The target is a four-helix bundle protein from Bacteroidota, possibly one domain of a larger chain, with the sequence MSVYSKNFKHQLIWQKSLELVQEIYALTRQLDITKQKNLITQLRNNVDALHSNIALSLIKIYSNSYNDIILQSLDLCDNLRAQILLLLKDQYITEIIANDKLEKINTIYQALYELLKEKNLPYAN

Its site combines hydrophobic and aromatic residues (L71, L74, Y109, Y113) with charged ones (D68, D75, D78, E114, K117), and extends to Y123 in the tail. The binder is an antibody Fv, numbered sequentially along each chain, and starts as VH: DVKLQESGGGSVKLGGSLKLSCVVSGFIDFPGDESWVRQTPEKRLELVAVIDDDGDNKYYPDNVKGRFTISRDNAENTLYLQMSSLKSEDTALYYCARSSHVGPVFKYWGQGTSVTVSS VL: DIQLTQSPASLAVSLGQRATISCRASQSLKKDERSVLHWYQHKPGQPPKLLIKYANKLLSGVPARFSGSGSGTDFTLNIHPVEEEDTATYYCQHTKDFPVTFGGGTKLEIK

Predicted complex (target, then binder):
């Protein structure tokens, strides 16, 4: 894959992660802070870390730490999904809102996963 | 979160065949690796097969290679295990499992389907 | 293939005390600056549950009384304080190379 193609992919993922930051903050502003303070904080911290890690992955694209940064970003997506599902389970958000956020998280996840697969060979059979 | 449901287990004679299925629900898409893992009567856990998200890459340990085939239908969110030339050592509780990263760290598991191979 | 040897094979621990479970690998489990050793809990009648990935990273929803440590070839799962619901078999698993393999399991009983 050319340097231009890989840089374009990172910029696209970065833009989607920025949009996700904005949406998570908008969502969490609607939640009851007295009952959900820990989850609101976790959601905001995780989405901020995700956005920062995606930017860092571009800077570190040739570094030995690149794979670790992508793996951490995939973990942050997993945590965000789990947190959205907790909000749904406890009925603080609707299924429509939850599915919308899960789709956006999954889009970023899939794009990050493909970057990791390109660096790591698939299973040999 | 993600729910996996196995089916197709049962009793089968030595040399027989059986096809297991695993339906995945609670996901919008199929963005991870799927695996079959079995628990033997001795309570050992063993990898049986792995398939990647688009089905292009598969892995089988030597003891099932050539006898078992993993496949997936992403339109139906279903994972399959075709077992042939079954041996007594294939008797086990078969789980489908899903990982979210390259490499099989099994975050999501089904309830298992039992396979008994008898003479 | 990489062998994982768990010890002890079984242990009984009084409620509220510490359970210590060991996993030893036949070769180093370091990959890309990570220890690719993971811990599962398996209760009868339930599927296995991933507790810890990459030696010491607790999954969301796993109680803080579970912890993992170790590097290279020697790894430890600690449960403190032990609760009644911790009665299970615990497995370590590596993802260094294919085939990924599991330890033989450690059965924990309370009492």
């Amino acid at each position: 894959m050319s340097v231009y193609s890989k840089n374009f992919k990172h910029q696209l993922i970065w833009q989607k992660s920025l949009e996700l930051v904005q949406e998570i903050y908008a969502l969490t502003r609607q939640l009851d802070i007295t009952k959900q303070k820990n989850l609101i904080t976790q959601l905001r911290n995780n989405v901020d870390a995700l956005h920062s890690n995606i930017a860092l992955s571009l800077i570190k694209i040739y570094s030995n730490s690149y794979n670790d940064i992508i793996l951490q970003s995939l973990d942050l997506c997993d945590n965000l999904r789990a947190q959205i599902l907790l909000l749904l389970k406890d009925q603080y958000i609707t299924e429509i809102i939850a599915n919308d956020k899960l789709e956006k998280i999954n889009t970023i996840y899939q794009a990050l996963y493909e970057l990791l697969k390109e660096k790591n060979l698939p299973y040999a059979n | 979160d993600v729910k996996l449901q196995e089916s197709g287990g049962g009793s089968v004679k030595l040399g027989g065949s059986l096809k297991l299925s695993c339906v995945v629900s609670g996901f919008i898409d199929f963005p991870g690796d799927e695996s079959w893992v079995r628990q033997t009567p001795e309570k050992r856990l063993e990898l049986v097969a792995v398939i990647d998200d688009d089905g292009d890459n598969k892995y089988y340990p030597d003891n099932v290679k050539g006898r078992f085939t993993i496949s997936r239908d992403n339109a139906e969110n279903t994972l399959y295990l075709q077992m042939s030339s079954l041996k007594s050592e294939d008797t086990a509780l078969y789980y489908c499992a899903r990982s979210s990263h390259v490499g099989p760290v099994f975050k999501y598991w089904g309830q298992g389907t039992s396979v008994t191979v008898s003479s | 293939d990489i062998q994982l040897t768990q010890s002890p094979a079984s242990l009984a621990v009084s409620l509220g005390q510490r359970a210590t479970i060991s996993c030893r690998a036949s070769q180093s489990l370091k990959k890309d600056e990570r220890s690719v050793l993971h811990w599962y809990q398996h209760k009868p009648g339930q599927p296995p549950k991933l507790l810890i990935k990459y030696a010491n990273k607790l999954l969301s929803g796993v109680p803080a009384r579970f912890s993992g440590s170790g590097s290279g070839t020697d790894f430890t799962l600690n449960i403190h304080p032990v609760e009644e619901e911790d009665t299970a078999t615990y497995y370590c698993q590596h993802t260094k190379d294919f085939p990924v393999t599991f330890g033989g399991g450690t059965k924990l009983e309370i009492k």

Nothing here has been assayed: structures and effects on binding all come from a model. Each candidate is compared with the reference, the best design so far.

How does heavy-chain V50I+H101Y look for binding? Poor; it is predicted to deteriorate. Heavy-chain V50 rests on target Y123, while H101 lies against target L71 and L74 and hydrogen-bonds to D75. The candidate has no reliable pose. Both replacements are bulkier, so crowding is plausible, but neither can be singled out.

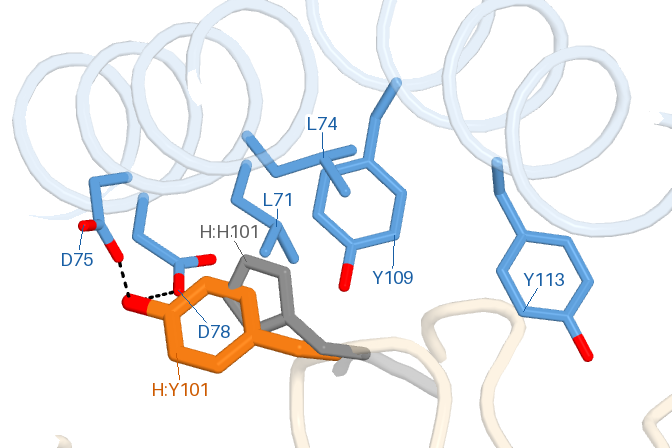
Heavy-chain H101Y near target L71, L74 and D75, with the old side chain gray, the new one orange and target residues blue. Each close-up shows one of several predicted models, with close polar atoms joined by dashes; the description keeps to bonds found in a majority of the models.

Is heavy-chain D54L+S100G with light-chain F98V likely to harm binding? Yes, the predicted loss is large. In the reference, heavy-chain D54 grazes target K117, heavy-chain S100 makes a backbone hydrogen bond with Y109, and light-chain F98 leans on Y123. Glycine may loosen its loop and valine may fall short, but the new pose is too uncertain to tell.

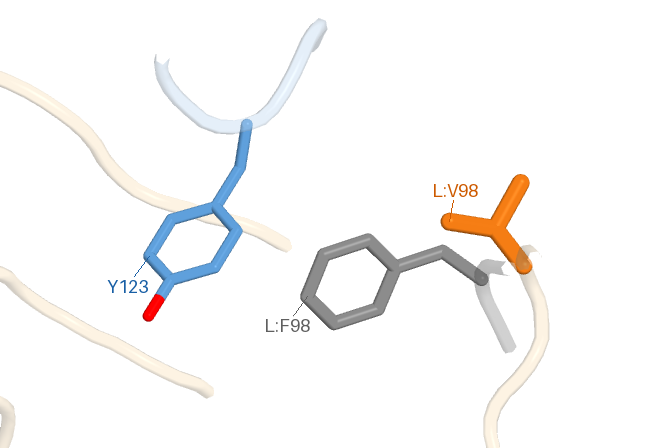
Light-chain F98V, laid onto the reference pose, beside target Y123.

A quick check on heavy-chain Y59S+H101I: gain, loss or wash? A large computed loss, with no dependable pose. Heavy-chain Y59 only brushes target Y123 and N125. Isoleucine cannot reproduce the hydrogen bond from heavy-chain H101 to target D75, which may matter, although the edits are not separated.

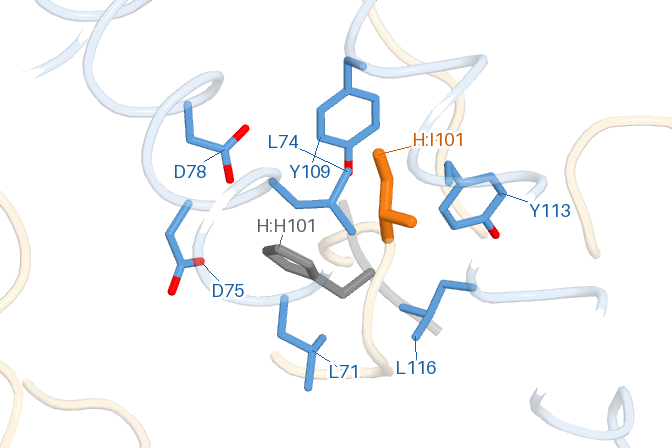
Heavy-chain H101I, laid onto the reference pose, near target L71, L74 and D75.

Does light-chain Y54L strengthen the hold on the target? No, predicted binding weakens and the pose becomes uncertain. The tyrosine hardly reaches target L71, so its contacts do not explain the result.

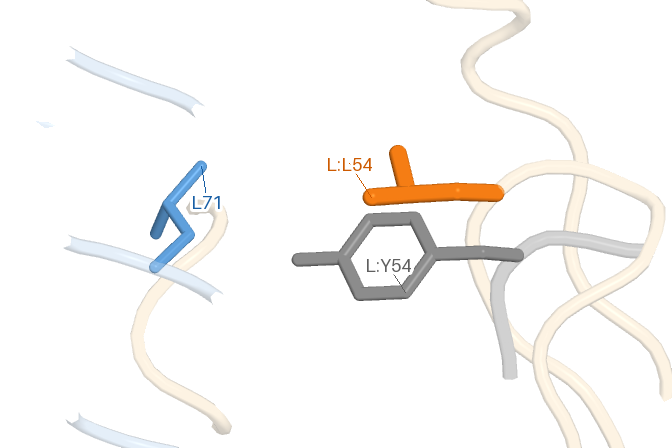
Light-chain Y54L beside target L71.

Is a colleague right to suspect that heavy-chain D53N binds more poorly? No, it is predicted to bind much more strongly. The aspartate pairs with target K117 but sits near the like charge of E114. Neutral asparagine gives up the salt bridge, settles against target Y113 and makes a backbone hydrogen bond with it. Heavy-chain H101 also gains contact with target Y109. Relieving repulsion probably helps, although heavy-chain D54 now approaches E114. This candidate becomes the reference.

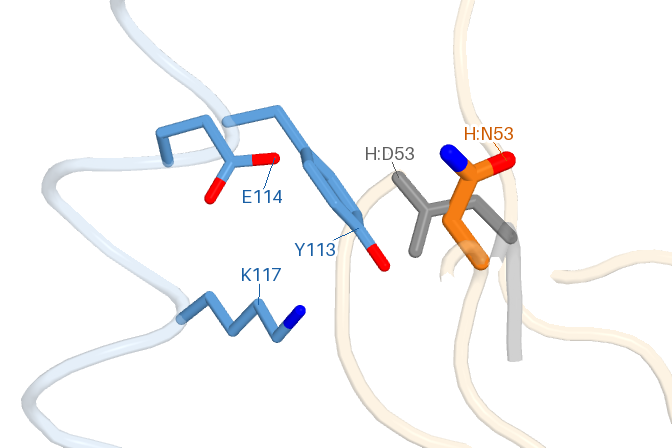
Heavy-chain D53N with target Y113, E114 and K117.

How does heavy-chain P31D+Y59F with light-chain F98Y look? Very poor; modelled binding falls sharply. Heavy-chain D31 gains a backbone hydrogen bond with target Q110 but loses proline's contact with Y113. Heavy-chain F59 draws back from target Y123, while light-chain Y98 keeps it and adds P122. The new contacts evidently do not compensate, and no single cause stands out.

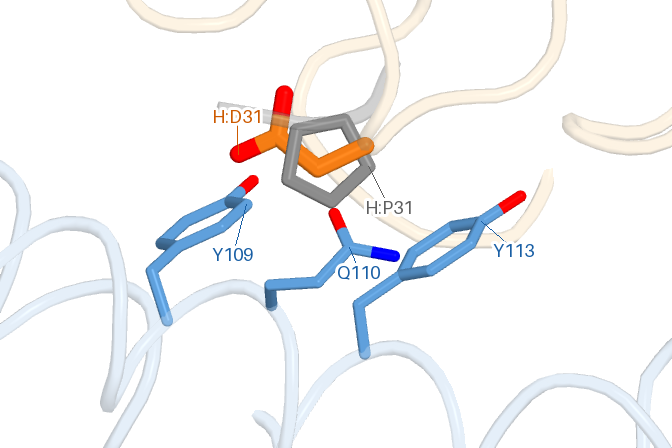
Heavy-chain P31D with target Y109, Q110 and Y113.

Is heavy-chain D56S+N57R likely to be harmful? No, it is predicted to be beneficial. Serine just reaches target K117, where aspartate had no lasting contact. Arginine keeps asparagine's packing on target Y123 and extends to K117, plausibly thanks to its length. Elsewhere, heavy-chain F30 gains target Q110 as P31 loses its contacts. Both edits enter the reference and share the credit.

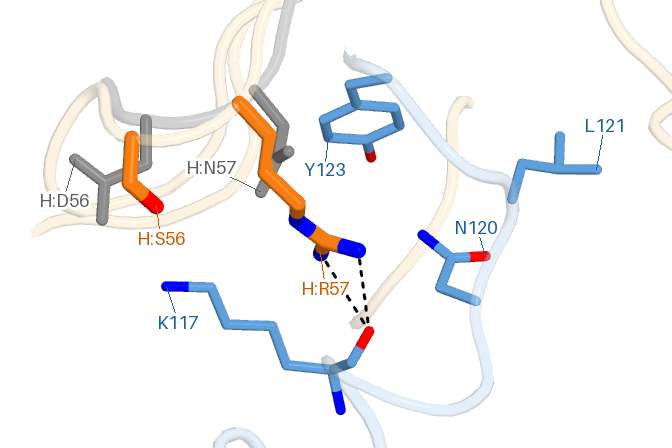
Heavy-chain D56S+N57R near target K117, L121 and Y123.

Is heavy-chain D29W a gain, a loss or a wash? A predicted wash. Aspartate only skims target N106, and tryptophan finds no stable partner, so its large ring appears to go unused. The reference stands.

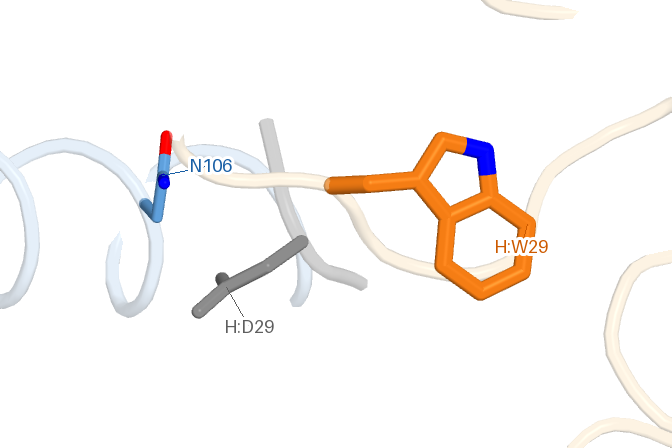
Heavy-chain D29W near target N106.

Does light-chain K96Y+F98L tighten the grip? No, computed binding stays roughly where it was. Tyrosine grazes target L121, where lysine had no steady contact. Leucine loses phenylalanine's contact with P122 but keeps L121 and Y123, suggesting that an aromatic ring is not essential here. Neither edit is kept.

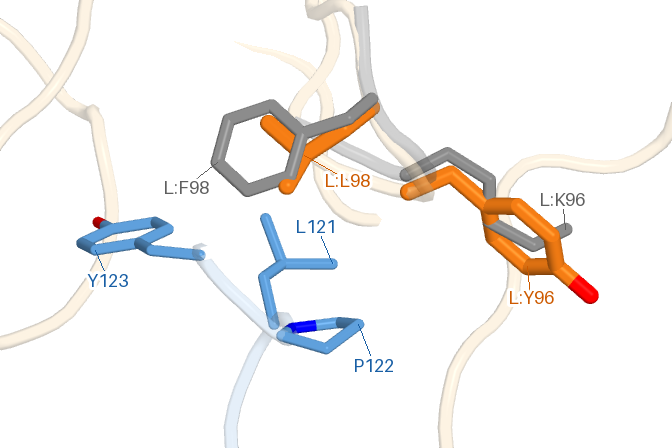
Light-chain K96Y+F98L with target L121, P122 and Y123.

Would a colleague be right to expect poorer binding from heavy-chain D52F+Y59H with light-chain D32Q? Yes, far poorer in the model, with no trustworthy pose. Three contacts are disturbed together: the salt bridge from heavy-chain D52 to target K117, the packing of heavy-chain Y59 on Y123 and N125, and the hydrogen bond from light-chain D32 to N67.

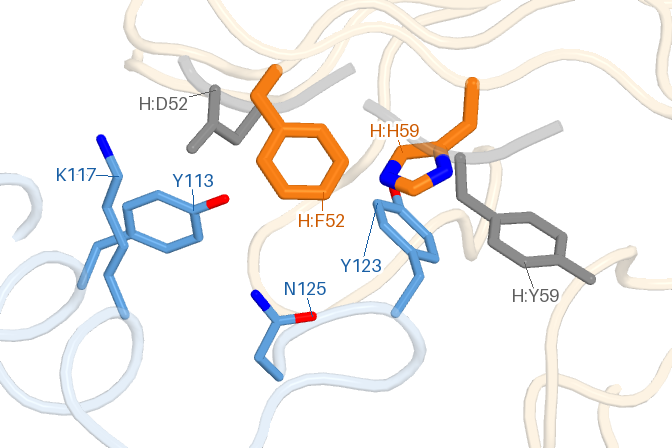
Heavy-chain D52F+Y59H near target K117, Y123 and N125.

What is the outlook for heavy-chain F30L+D52Y+P104K? Poor; predicted binding drops steeply. Leucine keeps target N106 and Y109 but trades Q110 for R81, and lysine, like the proline, makes no lasting contact. Tyrosine gives up the salt bridge to target K117 and merely brushes L121, while heavy-chain N53 loses its packing on Y113 and its bond to E114. Both candidates lacking D52 fare badly, implicating its charge without isolating it.

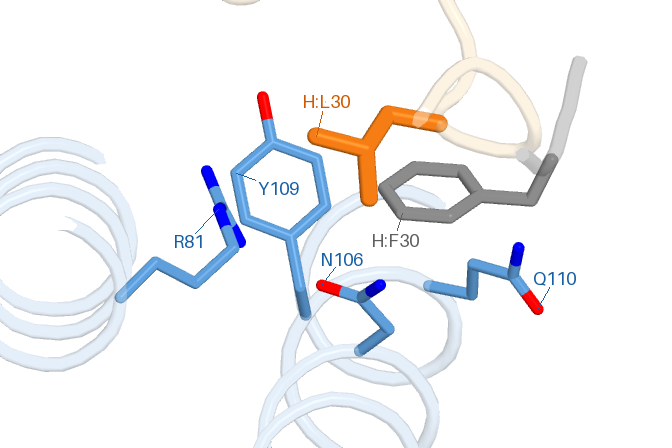
Heavy-chain F30L with target R81, N106, Y109 and Q110.

Is heavy-chain D29W+S100D with light-chain E33L likely to hurt binding? No, it is expected to help. Light-chain E33 sits near the like charge of target D68; leucine removes that repulsion and adds N64 to the packing on S65. Heavy-chain W29 again has no steady partner. Heavy-chain D100, replacing a serine now out of contact, lands near acidic target D75 and D78, which hardly explains a gain. E33L is the likeliest contributor, though untested alone. All three edits join the reference.

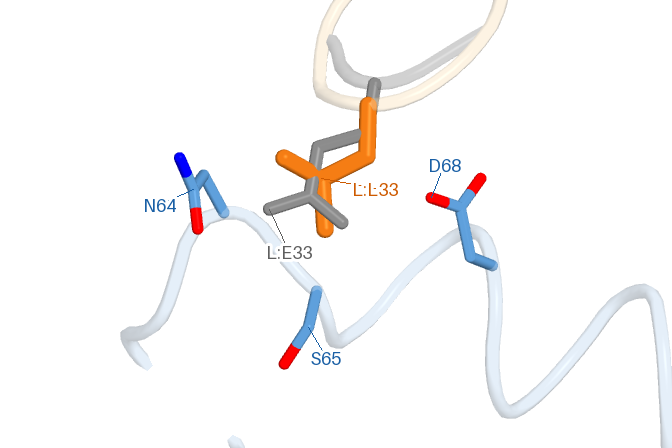
Light-chain E33L with target N64, S65 and D68.

Gain, loss or wash for heavy-chain F27L+S56G? A wash, by prediction. Leucine keeps target L85 but loses phenylalanine's reach to N99 and L102, and glycine drops a faint contact with K117. These outer contacts seem to count for little. The reference is unchanged.

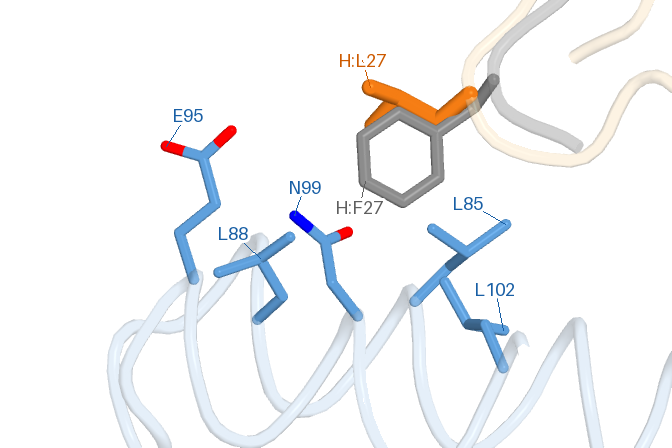
Heavy-chain F27L near target L85, N99 and L102.

Does light-chain L33V strengthen binding? No, the prediction is about level. Valine keeps target N64 and swaps S65 for D68. Either uncharged side chain seems to suit this spot beside an acid, and leucine stays.

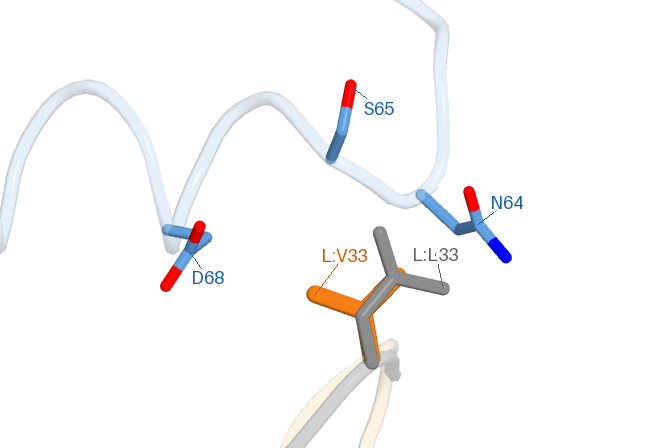
Light-chain L33V with target N64, S65 and D68.

Is it true, as a colleague supposes, that heavy-chain N53Y+R57L+V102N binds more poorly? Yes, the modelled loss is large. Tyrosine retains packing on target Y113 and a bond to E114, but loses asparagine's hydrogen bonds with Y113 and K117. Leucine keeps only L121, dropping arginine's contact with Y123 and its bond to the K117 backbone. Polar N102 abandons valine's packing on target Y113 and L116. Any of these could contribute.

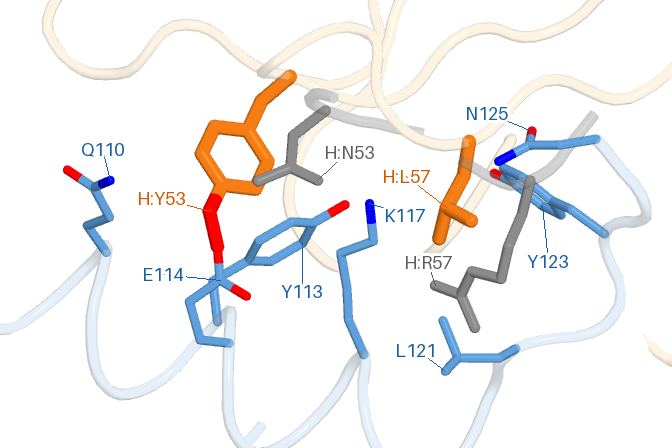
Heavy-chain N53Y+R57L near target Y113, E114, K117, L121 and Y123.

How does heavy-chain K58R with light-chain Y54H look? Unremarkable, with predicted binding about the same. Heavy-chain 58 bonds to target N125 backbone to backbone, which either residue can do. Histidine, like tyrosine, just grazes target L71. Since leucine fared worse there, a flat polar ring may be preferred. Neither edit is kept.

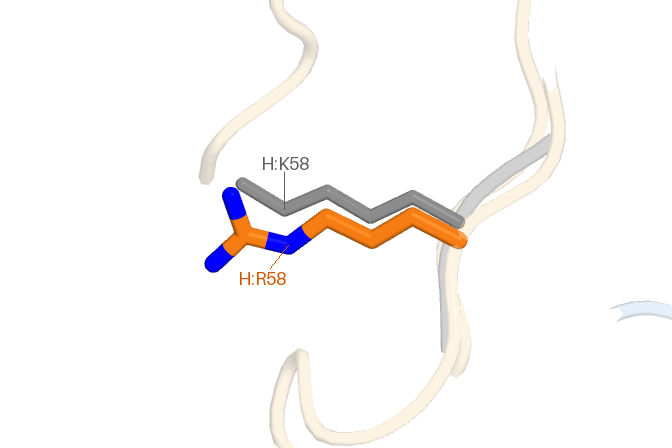
Heavy-chain K58R, with no target residue close enough to be drawn.

The best design carries heavy-chain D29W+D53N+D56S+N57R+S100D and light-chain E33L. It has a confidently modelled interface and is predicted to bind far better than the start. Its sequence is VH: DVKLQESGGGSVKLGGSLKLSCVVSGFIWFPGDESWVRQTPEKRLELVAVIDNDGSRKYYPDNVKGRFTISRDNAENTLYLQMSSLKSEDTALYYCARSDHVGPVFKYWGQGTSVTVSS VL: DIQLTQSPASLAVSLGQRATISCRASQSLKKDLRSVLHWYQHKPGQPPKLLIKYANKLLSGVPARFSGSGSGTDFTLNIHPVEEEDTATYYCQHTKDFPVTFGGGTKLEIK

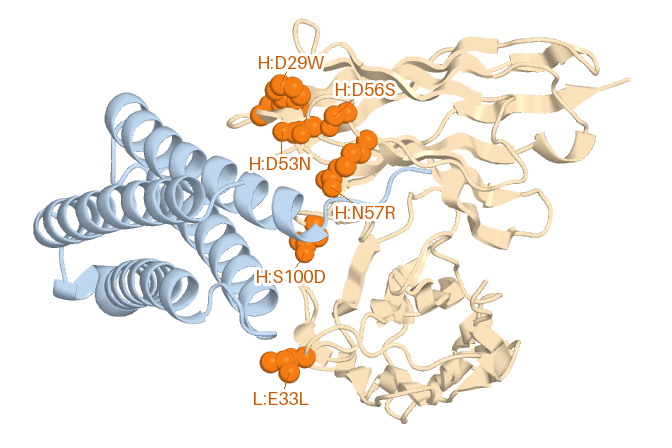
The final complex, with the target pale blue, the binder pale orange and side chains that differ from the start as orange spheres.

The predictions favor matching this target's charges residue by residue. Around target Y113, E114 and K117, that means an acid at heavy-chain 52, a small neutral amide at 53 (the only gain from a lone edit) and long-reaching arginine at 57. They also favor keeping heavy-chain H101 against target L71, L74 and D75, hydrophobic V102 against Y113 and L116, and Y59 on the tail. Light-chain 98 suits a sizeable hydrophobic residue on target Y123, and light-chain 33 an uncharged one near D68. The salt bridges from heavy-chain K107 to D78, light-chain R34 to D68 and light-chain K53 to D75 persist but are untested.

The predictions argue against acids at heavy-chain 53 and light-chain 33 and against leucine at light-chain 54. Less certainly, because the edits came in groups, they discourage aromatics at heavy-chain 52 and replacing heavy-chain H101 or Y59.